# Editing a minibinder against a YdhG-like protein

Our target was a YdhG-like domain-containing protein from a Bacteroidales bacterium.

Target sequence: MYNKSKEVDIYINSFDGDVKAKLIEIRELIIENAPLSNECISYQMPTYKGNGPIVYFGGFKNHVSLFPTSNGIEAFEEELKEYKHSKGTVQFPVSKPLPIDLIKRIVLFRVKEDLEKGALNCYSKKKKLQ

Starting binder: MKKNKAKKNSSAAYKELEKIISKKLYKYAGIKLSKEEVAKLIREVLKEAVKEGYDKEDALEVIIMQLEIMKLYREDKEEQ

Every structure and outcome you will meet here came from computation, with no experiment to confirm it.

## Tyr14 to Glu

We began in the binder's first helix, changing Tyr14, which rested against the target's Pro53, to Glu. For this mutant, the predicted strength of binding shrank, so the starting design remained our baseline, the best design so far. No reliable pose emerged. Aromatic rings stack well on proline, and a carboxylate was probably a poor substitute.

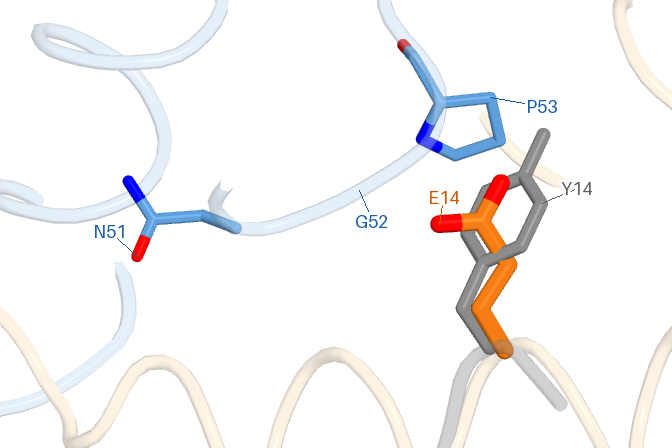
Tyr14 to Glu, overlaid on the baseline pose near the target's Pro53, with the old side chain gray, the new one orange and target residues blue. In every panel, a dashed line is a polar contact in that particular model; a bond that most other predictions lack is treated as absent in the text.

## Glu68 to Gln

In the binder's third helix, Glu68, which hydrogen-bonded to the target's Ser86 and lay against Gly88 and Thr89, became Gln. Taken alone, this mutant was predicted to bind less tightly than the baseline. Gln only grazed that loop and lost the hydrogen bond, suggesting that the charge mattered.

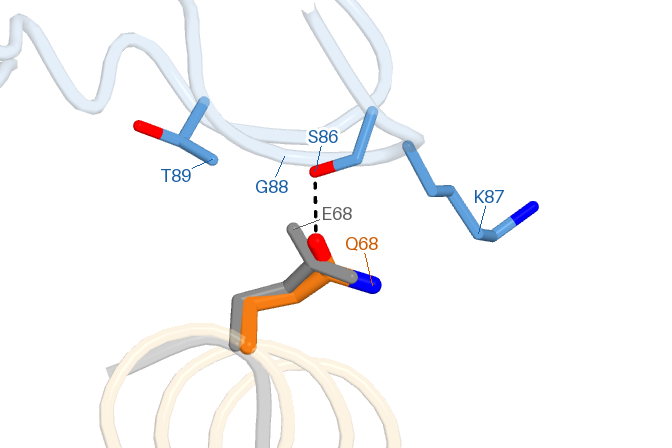
Glu68 to Gln beside the target's Ser86, Lys87, Gly88 and Thr89.

## Glu68 to Val

The same Glu68, partner of the target's Ser86, then became Val. Predicted affinity fell relative to the baseline. Val leaned on the target's Thr89, but its side chain cannot hydrogen-bond, which probably left this polar loop poorly served.

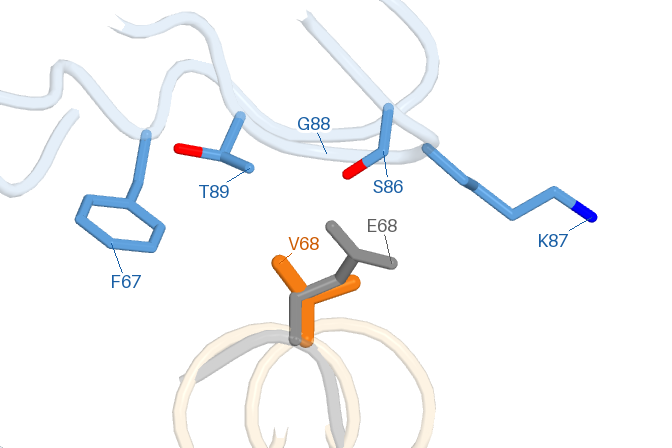
Glu68 to Val beside the target's Ser86, Gly88 and Thr89.

## Glu61 to Leu

Earlier in that helix, Glu61 lay against the target's Thr69, and here it became Leu. Modelled binding weakened. Leu kept Thr69 and reached the target's Pro53, while binder Ile64 lost the target's Lys87. Perhaps this edge of the site preferred a polar side chain to extra greasy contact.

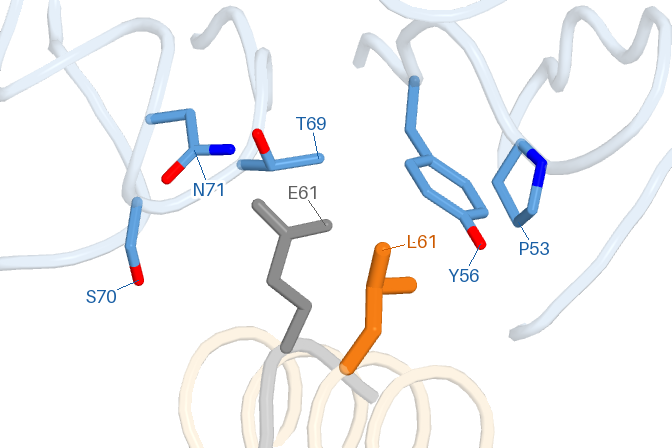
Glu61 to Leu near the target's Pro53, Thr69 and Ser70.

## Met65 to Leu

One turn along, Met65, nestled against the target's Tyr56 and Phe67, became Leu. This mutant was expected to bind more tightly, and it became the baseline. Leu kept both rings and added the target's Tyr43. A branched, less flexible side chain plausibly fitted this aromatic patch more snugly.

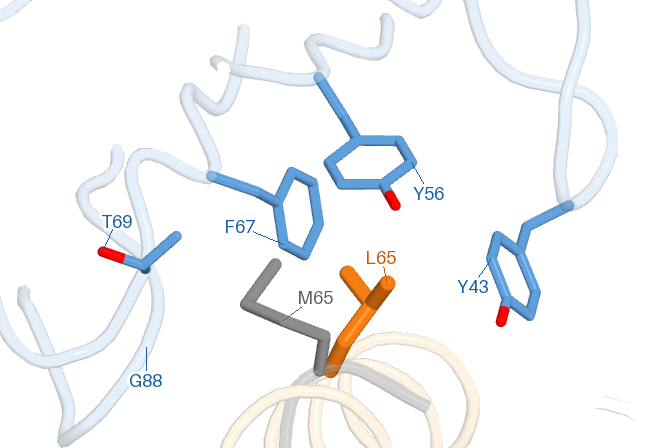
Met65 to Leu among the target's Tyr43, Tyr56 and Phe67.

## Asp55 to Asn, Glu61 to Ala, Tyr73 to Trp, Glu79 to Arg

These edits came together. In the baseline, Asp55 had no lasting contact, Glu61 now hydrogen-bonded to the target's Ser70, Tyr73 touched its Phe60, and Glu79's backbone bonded to its Lys61.

Predicted affinity fell sharply. Trp kept Phe60, but Ala made no contact and Arg sat near the target's like-charged Lys84. Lost hydrogen bonds and repulsion may both have contributed.

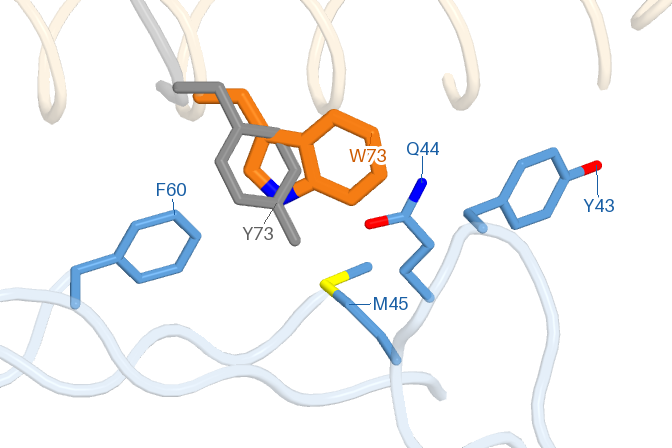
Tyr73 to Trp near the target's Met45 and Phe60.

## Asp55 to Tyr, Glu57 to Phe, Leu65 to Lys, Ile69 to Leu

Asp55 had no steady partner and Glu57 brushed the target's Asn71, while Leu65 and Ile69 shared its Tyr43 and Phe67. With all four edited, the computed strength of binding shrank greatly, and no dependable pose was found. Putting charged Lys among aromatic rings is a natural suspect, although it was never tested alone.

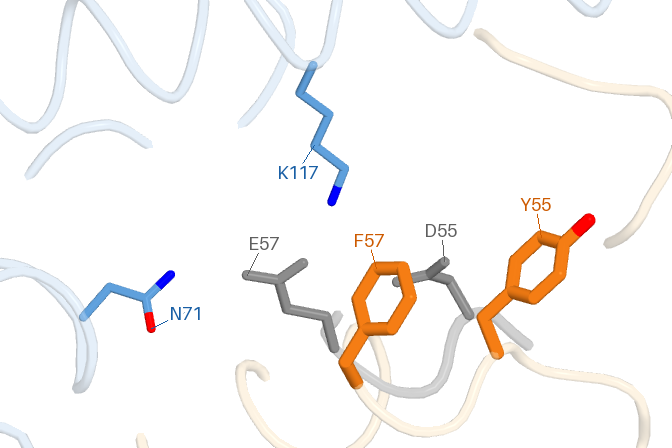
Glu57 to Phe and Asp55 to Tyr, overlaid on the baseline pose near the target's Asn71 and Lys117.

## Ser10 to Pro, Glu57 to Lys, Glu68 to Asp, Tyr73 to Lys

Before these edits, Ser10 had no steady contact, Glu57 skimmed the target's Asn71, Glu68 bonded to its Ser86, and Tyr73 touched its Phe60. The mutant was predicted to bind far less tightly than the baseline.

Lys57, Asp68 and Lys73 all found hydrogen bonds, yet the binder shifted, and its Tyr14 and Glu18 left the target's Pro53 and Tyr43. Proline may have disturbed the first helix, but we could not separate the edits.

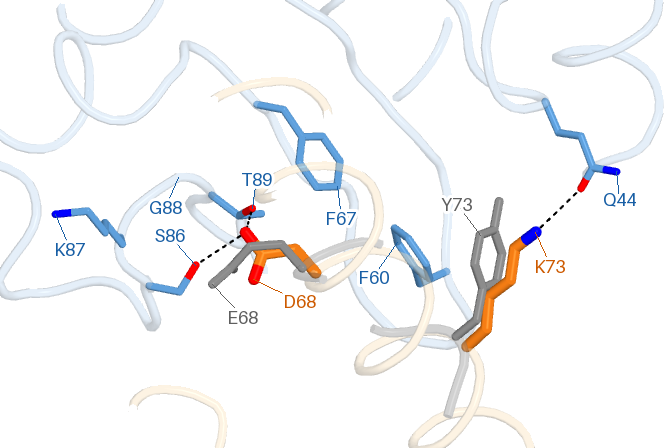
Glu68 to Asp and Tyr73 to Lys near the target's Gln44, Phe60, Ser86 and Thr89.

## Lys7 to Pro, Tyr14 to Glu, Ile69 to Gly, Glu79 to Ala

Here Lys7 had no regular partner, Tyr14 met the target's Pro53, Ile69 covered its Tyr43, Met45 and Phe67, and Glu79's backbone bonded to its Lys61. Expected affinity fell steeply, and the complex had no trustworthy pose. Glu14 had already fared poorly alone. Gly probably removed hydrophobic packing too, and both Gly and Pro tend to destabilize helices.

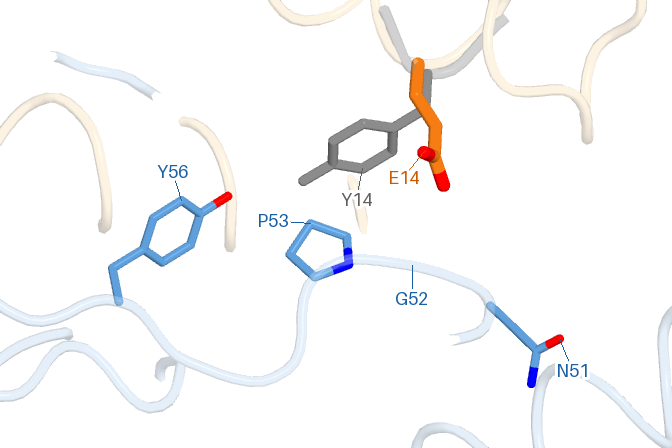
Tyr14 to Glu, overlaid on the baseline pose near the target's Gly52, Pro53 and Tyr56.

## Glu68 to Asp

This time the only edit shortened Glu68, which bonded to the target's Ser86 and touched Gly88, to Asp. The predicted strength of binding grew, and we carried Asp68 forward. It kept the Ser86 bond, added one to the backbone of Gly88 and settled against Thr89. Recall Gln and Val: the loop seemed to favor a carboxylate, especially a short one. Notice, too, that this same edit had been hidden in a much poorer combination.

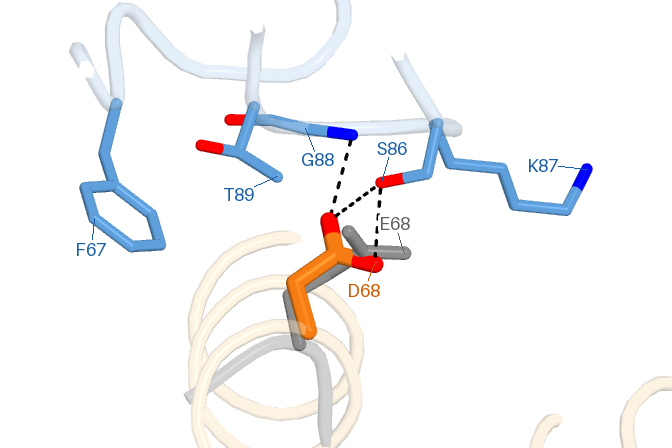
Glu68 to Asp beside the target's Ser86, Gly88 and Thr89.

## Lys7 to Leu, Leu41 to Ile, Ile42 to Arg, Glu79 to Gln

Lys7 and the second helix's Leu41 had no steady contacts, while Ile42 and Glu79 only brushed the target's Lys87 and Asn62, respectively. Together, the edits were predicted to tighten binding, and all four entered the baseline.

Gln79 hydrogen-bonded to Asn62, and Arg42 lay against Lys87 despite their like charges. The pose also moved, bringing binder Ser10, Tyr14 and Asp58 onto the target's Tyr123. That broader footprint may explain the gain, though no single edit could claim it.

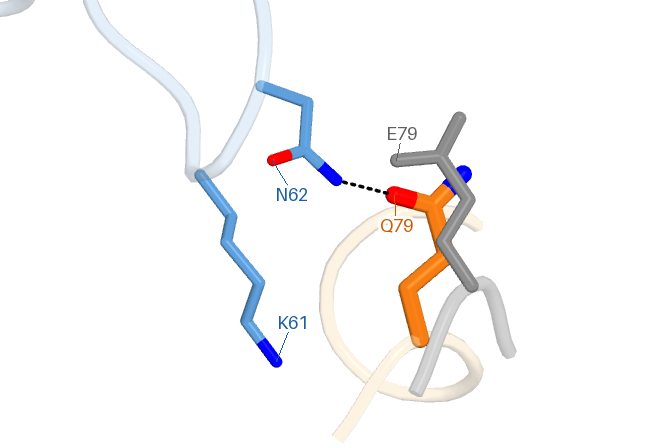
Glu79 to Gln near the target's Lys61 and Asn62.

## Val62 to Ser

Back in the third helix, Val62, in faint contact with the target's Tyr43, became Ser. Predicted affinity stayed about level, and we kept Val. Ser hydrogen-bonded to Tyr43, but the binder shifted and its Ser10 and Tyr14 left the target's Tyr123. Gains and losses may have cancelled.

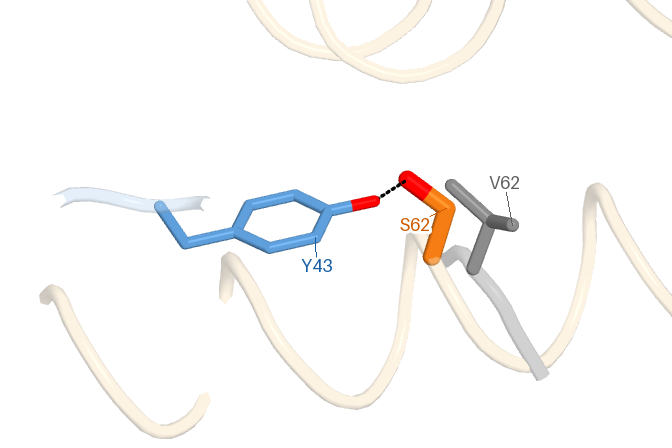
Val62 to Ser beside the target's Tyr43.

## Tyr54 to Phe, Ile64 to Val, Asp68 to Glu, Ile69 to Leu

Tyr54 skirted the target's tail near Ser124, Ile64 touched its Lys87, Asp68 bonded to its Ser86 loop, and Ile69 covered its Tyr43, Met45 and Phe67. With these edits, modelled binding weakened.

Phe54 made no steady contact, but the others kept much the same partners, so the contacts explained little. Undoing the favorable Asp68 edit plausibly contributed.

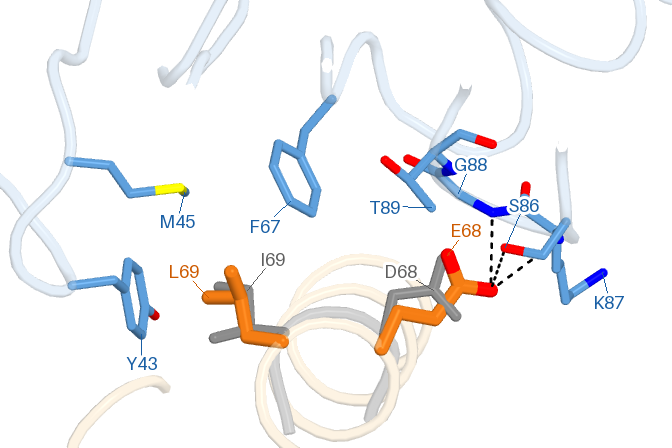
Asp68 to Glu and Ile69 to Leu near the target's Tyr43, Met45, Phe67 and Ser86.

## Glu18 to His, Glu52 to Gln, Leu65 to Phe, Ile69 to Leu

Glu18 bonded to the target's Tyr43, Glu52 grazed its Lys127, and Leu65 and Ile69 occupied its aromatic patch. This mutant was expected to bind less tightly than the baseline.

His kept the hydrogen bond. Phe65 reached the target's Met45, but Leu69 no longer touched Tyr43, and binder Tyr14 and Asp58 left the target's Tyr123. The larger ring may have crowded the patch, though its effect was not isolated.

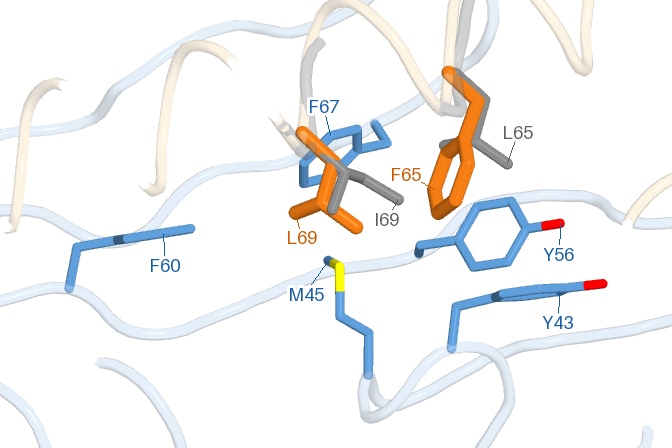
Leu65 to Phe and Ile69 to Leu among the target's Tyr43, Met45, Tyr56 and Phe67.

## Tyr14 to Glu

By now Tyr14 touched the target's Tyr123 and Ser124 as well as Pro53, and it again became Glu. Computed affinity fell a long way. Glu held no steady contact, the binder moved, and its Glu18 lost the bond to the target's Tyr43. The ring had apparently anchored the first helix.

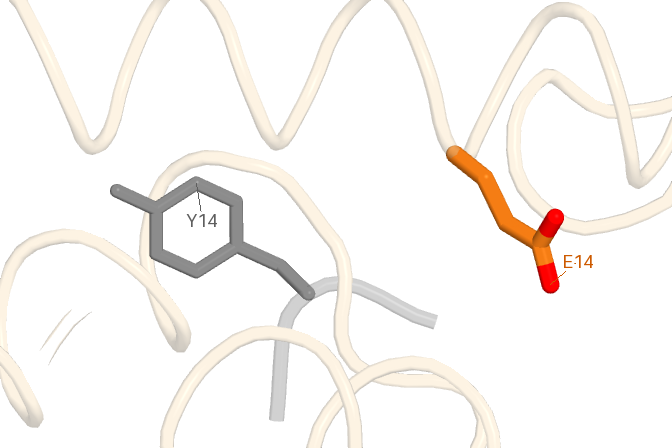
Tyr14 to Glu, with the baseline binder overlaid on the mutant's pose.

## Ala13 to Gln, Gly53 to Glu, Tyr54 to Gln, Asp55 to Glu

Ala13 sat against the target's Ser124, and the binder's loop from Gly53 to Asp55 lightly touched the tail around the target's Lys125. After these edits, the predicted strength of binding shrank drastically, with no credible pose. Gln13 may have been too bulky, or the loop may have needed glycine's flexibility.

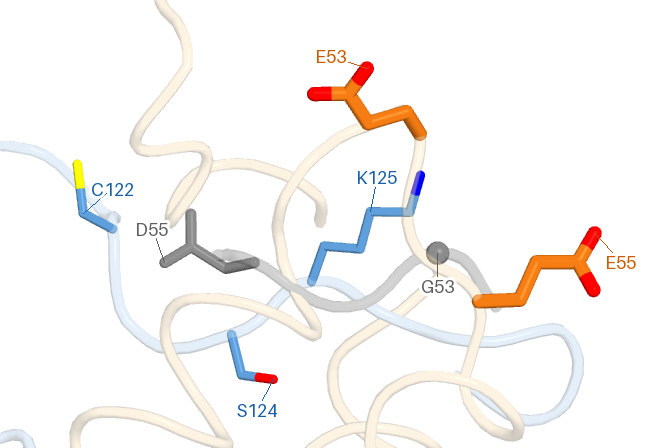
Gly53 to Glu and Asp55 to Glu, overlaid on the baseline pose near the target's Cys122, Ser124 and Lys125.

## Gln66 to Lys

Gln66, which both pressed against and hydrogen-bonded to the target's Tyr43, became Lys. Taken alone, this mutant was predicted to bind much less tightly. Lys still touched the ring but made no hydrogen bond, and in the shifted pose binder Tyr14 lost the target's Pro53 and Tyr123. The neutral amide probably helped hold the whole binder in register.

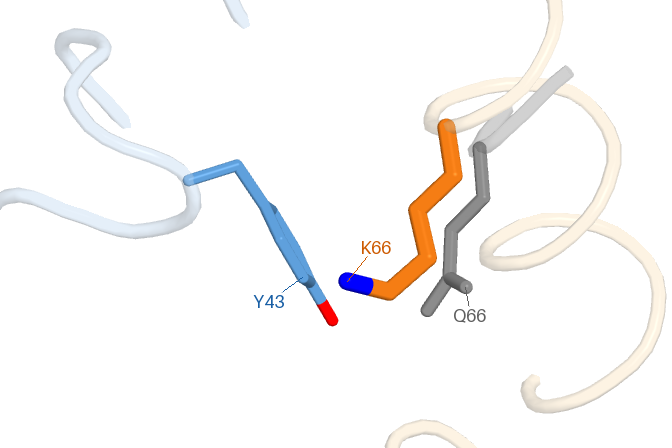
Gln66 to Lys beside the target's Tyr43.

## Tyr14 to Glu, Glu52 to Leu, Glu61 to Asp, Leu72 to Gln

Tyr14 lay on the target's Pro53, Tyr123 and Ser124, Glu52 brushed its Lys127, Glu61 bonded to its Ser70, and Leu72 met its Phe60, Phe67, Thr89 and Gln91. Modelled affinity dropped heavily.

In a displaced pose, Glu14 formed a salt bridge with the target's Lys49, and Gln72 bonded to its His63 and Ser65 but left Phe67. These polar contacts apparently could not repay the lost packing, and Glu14 by itself had already been costly.

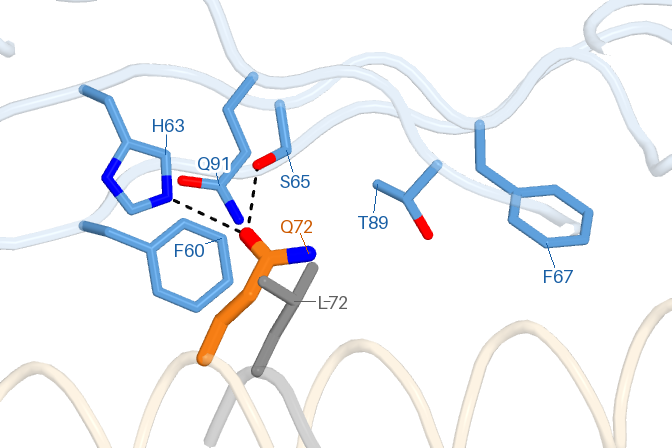
Leu72 to Gln near the target's Phe60, His63, Ser65 and Phe67.

## Asn4 to Lys

Near the binder's N-terminus, Asn4 had no steady contact, and it became Lys. The predicted strength of binding held roughly steady, and the baseline stood. Lys found no partner either, as might be expected away from the interface. Binder Ser10 and Tyr14 lost the target's Tyr123, so that contact may have been dispensable.

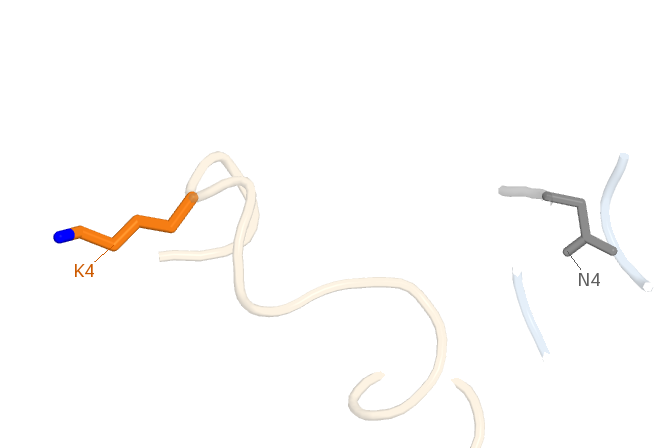
Asn4 to Lys, with the baseline binder overlaid on the mutant's pose.

## The resulting design

Our best design combined Met65 to Leu and Glu68 to Asp with the joint edits Lys7 to Leu, Leu41 to Ile, Ile42 to Arg and Glu79 to Gln. It was predicted to bind far more tightly than the start, with a confidently modelled interface.

Final binder: MKKNKALKNSSAAYKELEKIISKKLYKYAGIKLSKEEVAKIRREVLKEAVKEGYDKEDALEVIILQLDIMKLYREDKEQQ

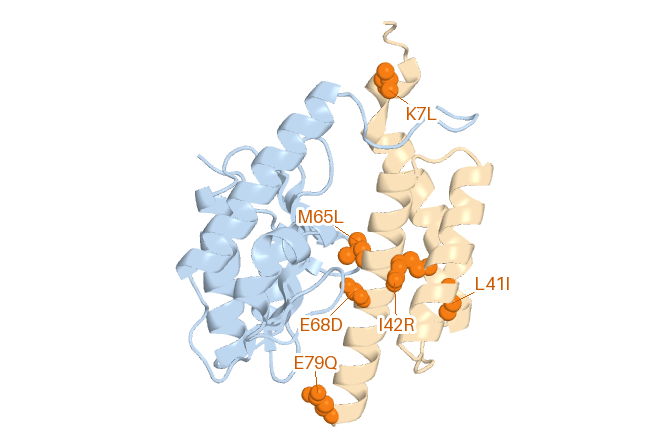
The whole complex, with the target pale blue, the binder pale orange and side chains that differ from the start as orange spheres.

## What this target wants

So what did the predictions favor? At the center, they favored aliphatic side chains, binder Leu65, Ile69 and Leu72, on the target's surface of Tyr43, Met45, Tyr56, Phe60 and Phe67. The evidence was clearest for Leu65, since the other two changed only in combinations.

Around that core, they favored a short carboxylate at binder position 68 for the target's Ser86 loop, an amide at 66 for its Tyr43, and an aromatic ring at 14 for its Pro53. Polar contacts completed the modelled rim: binder Glu18 with the target's Tyr43, Asp58 with Lys117, Glu61 with Ser70, Glu75 with Lys84, and Gln79 with Asn62.

The predictions argued against Glu at binder position 14, Lys at 66, Leu at 61, and Gln or Val at 68. More tentatively, they discouraged polar residues in the core and Pro or Gly in the helices. And a new hydrogen bond was worth little to them when it came at the cost of established packing.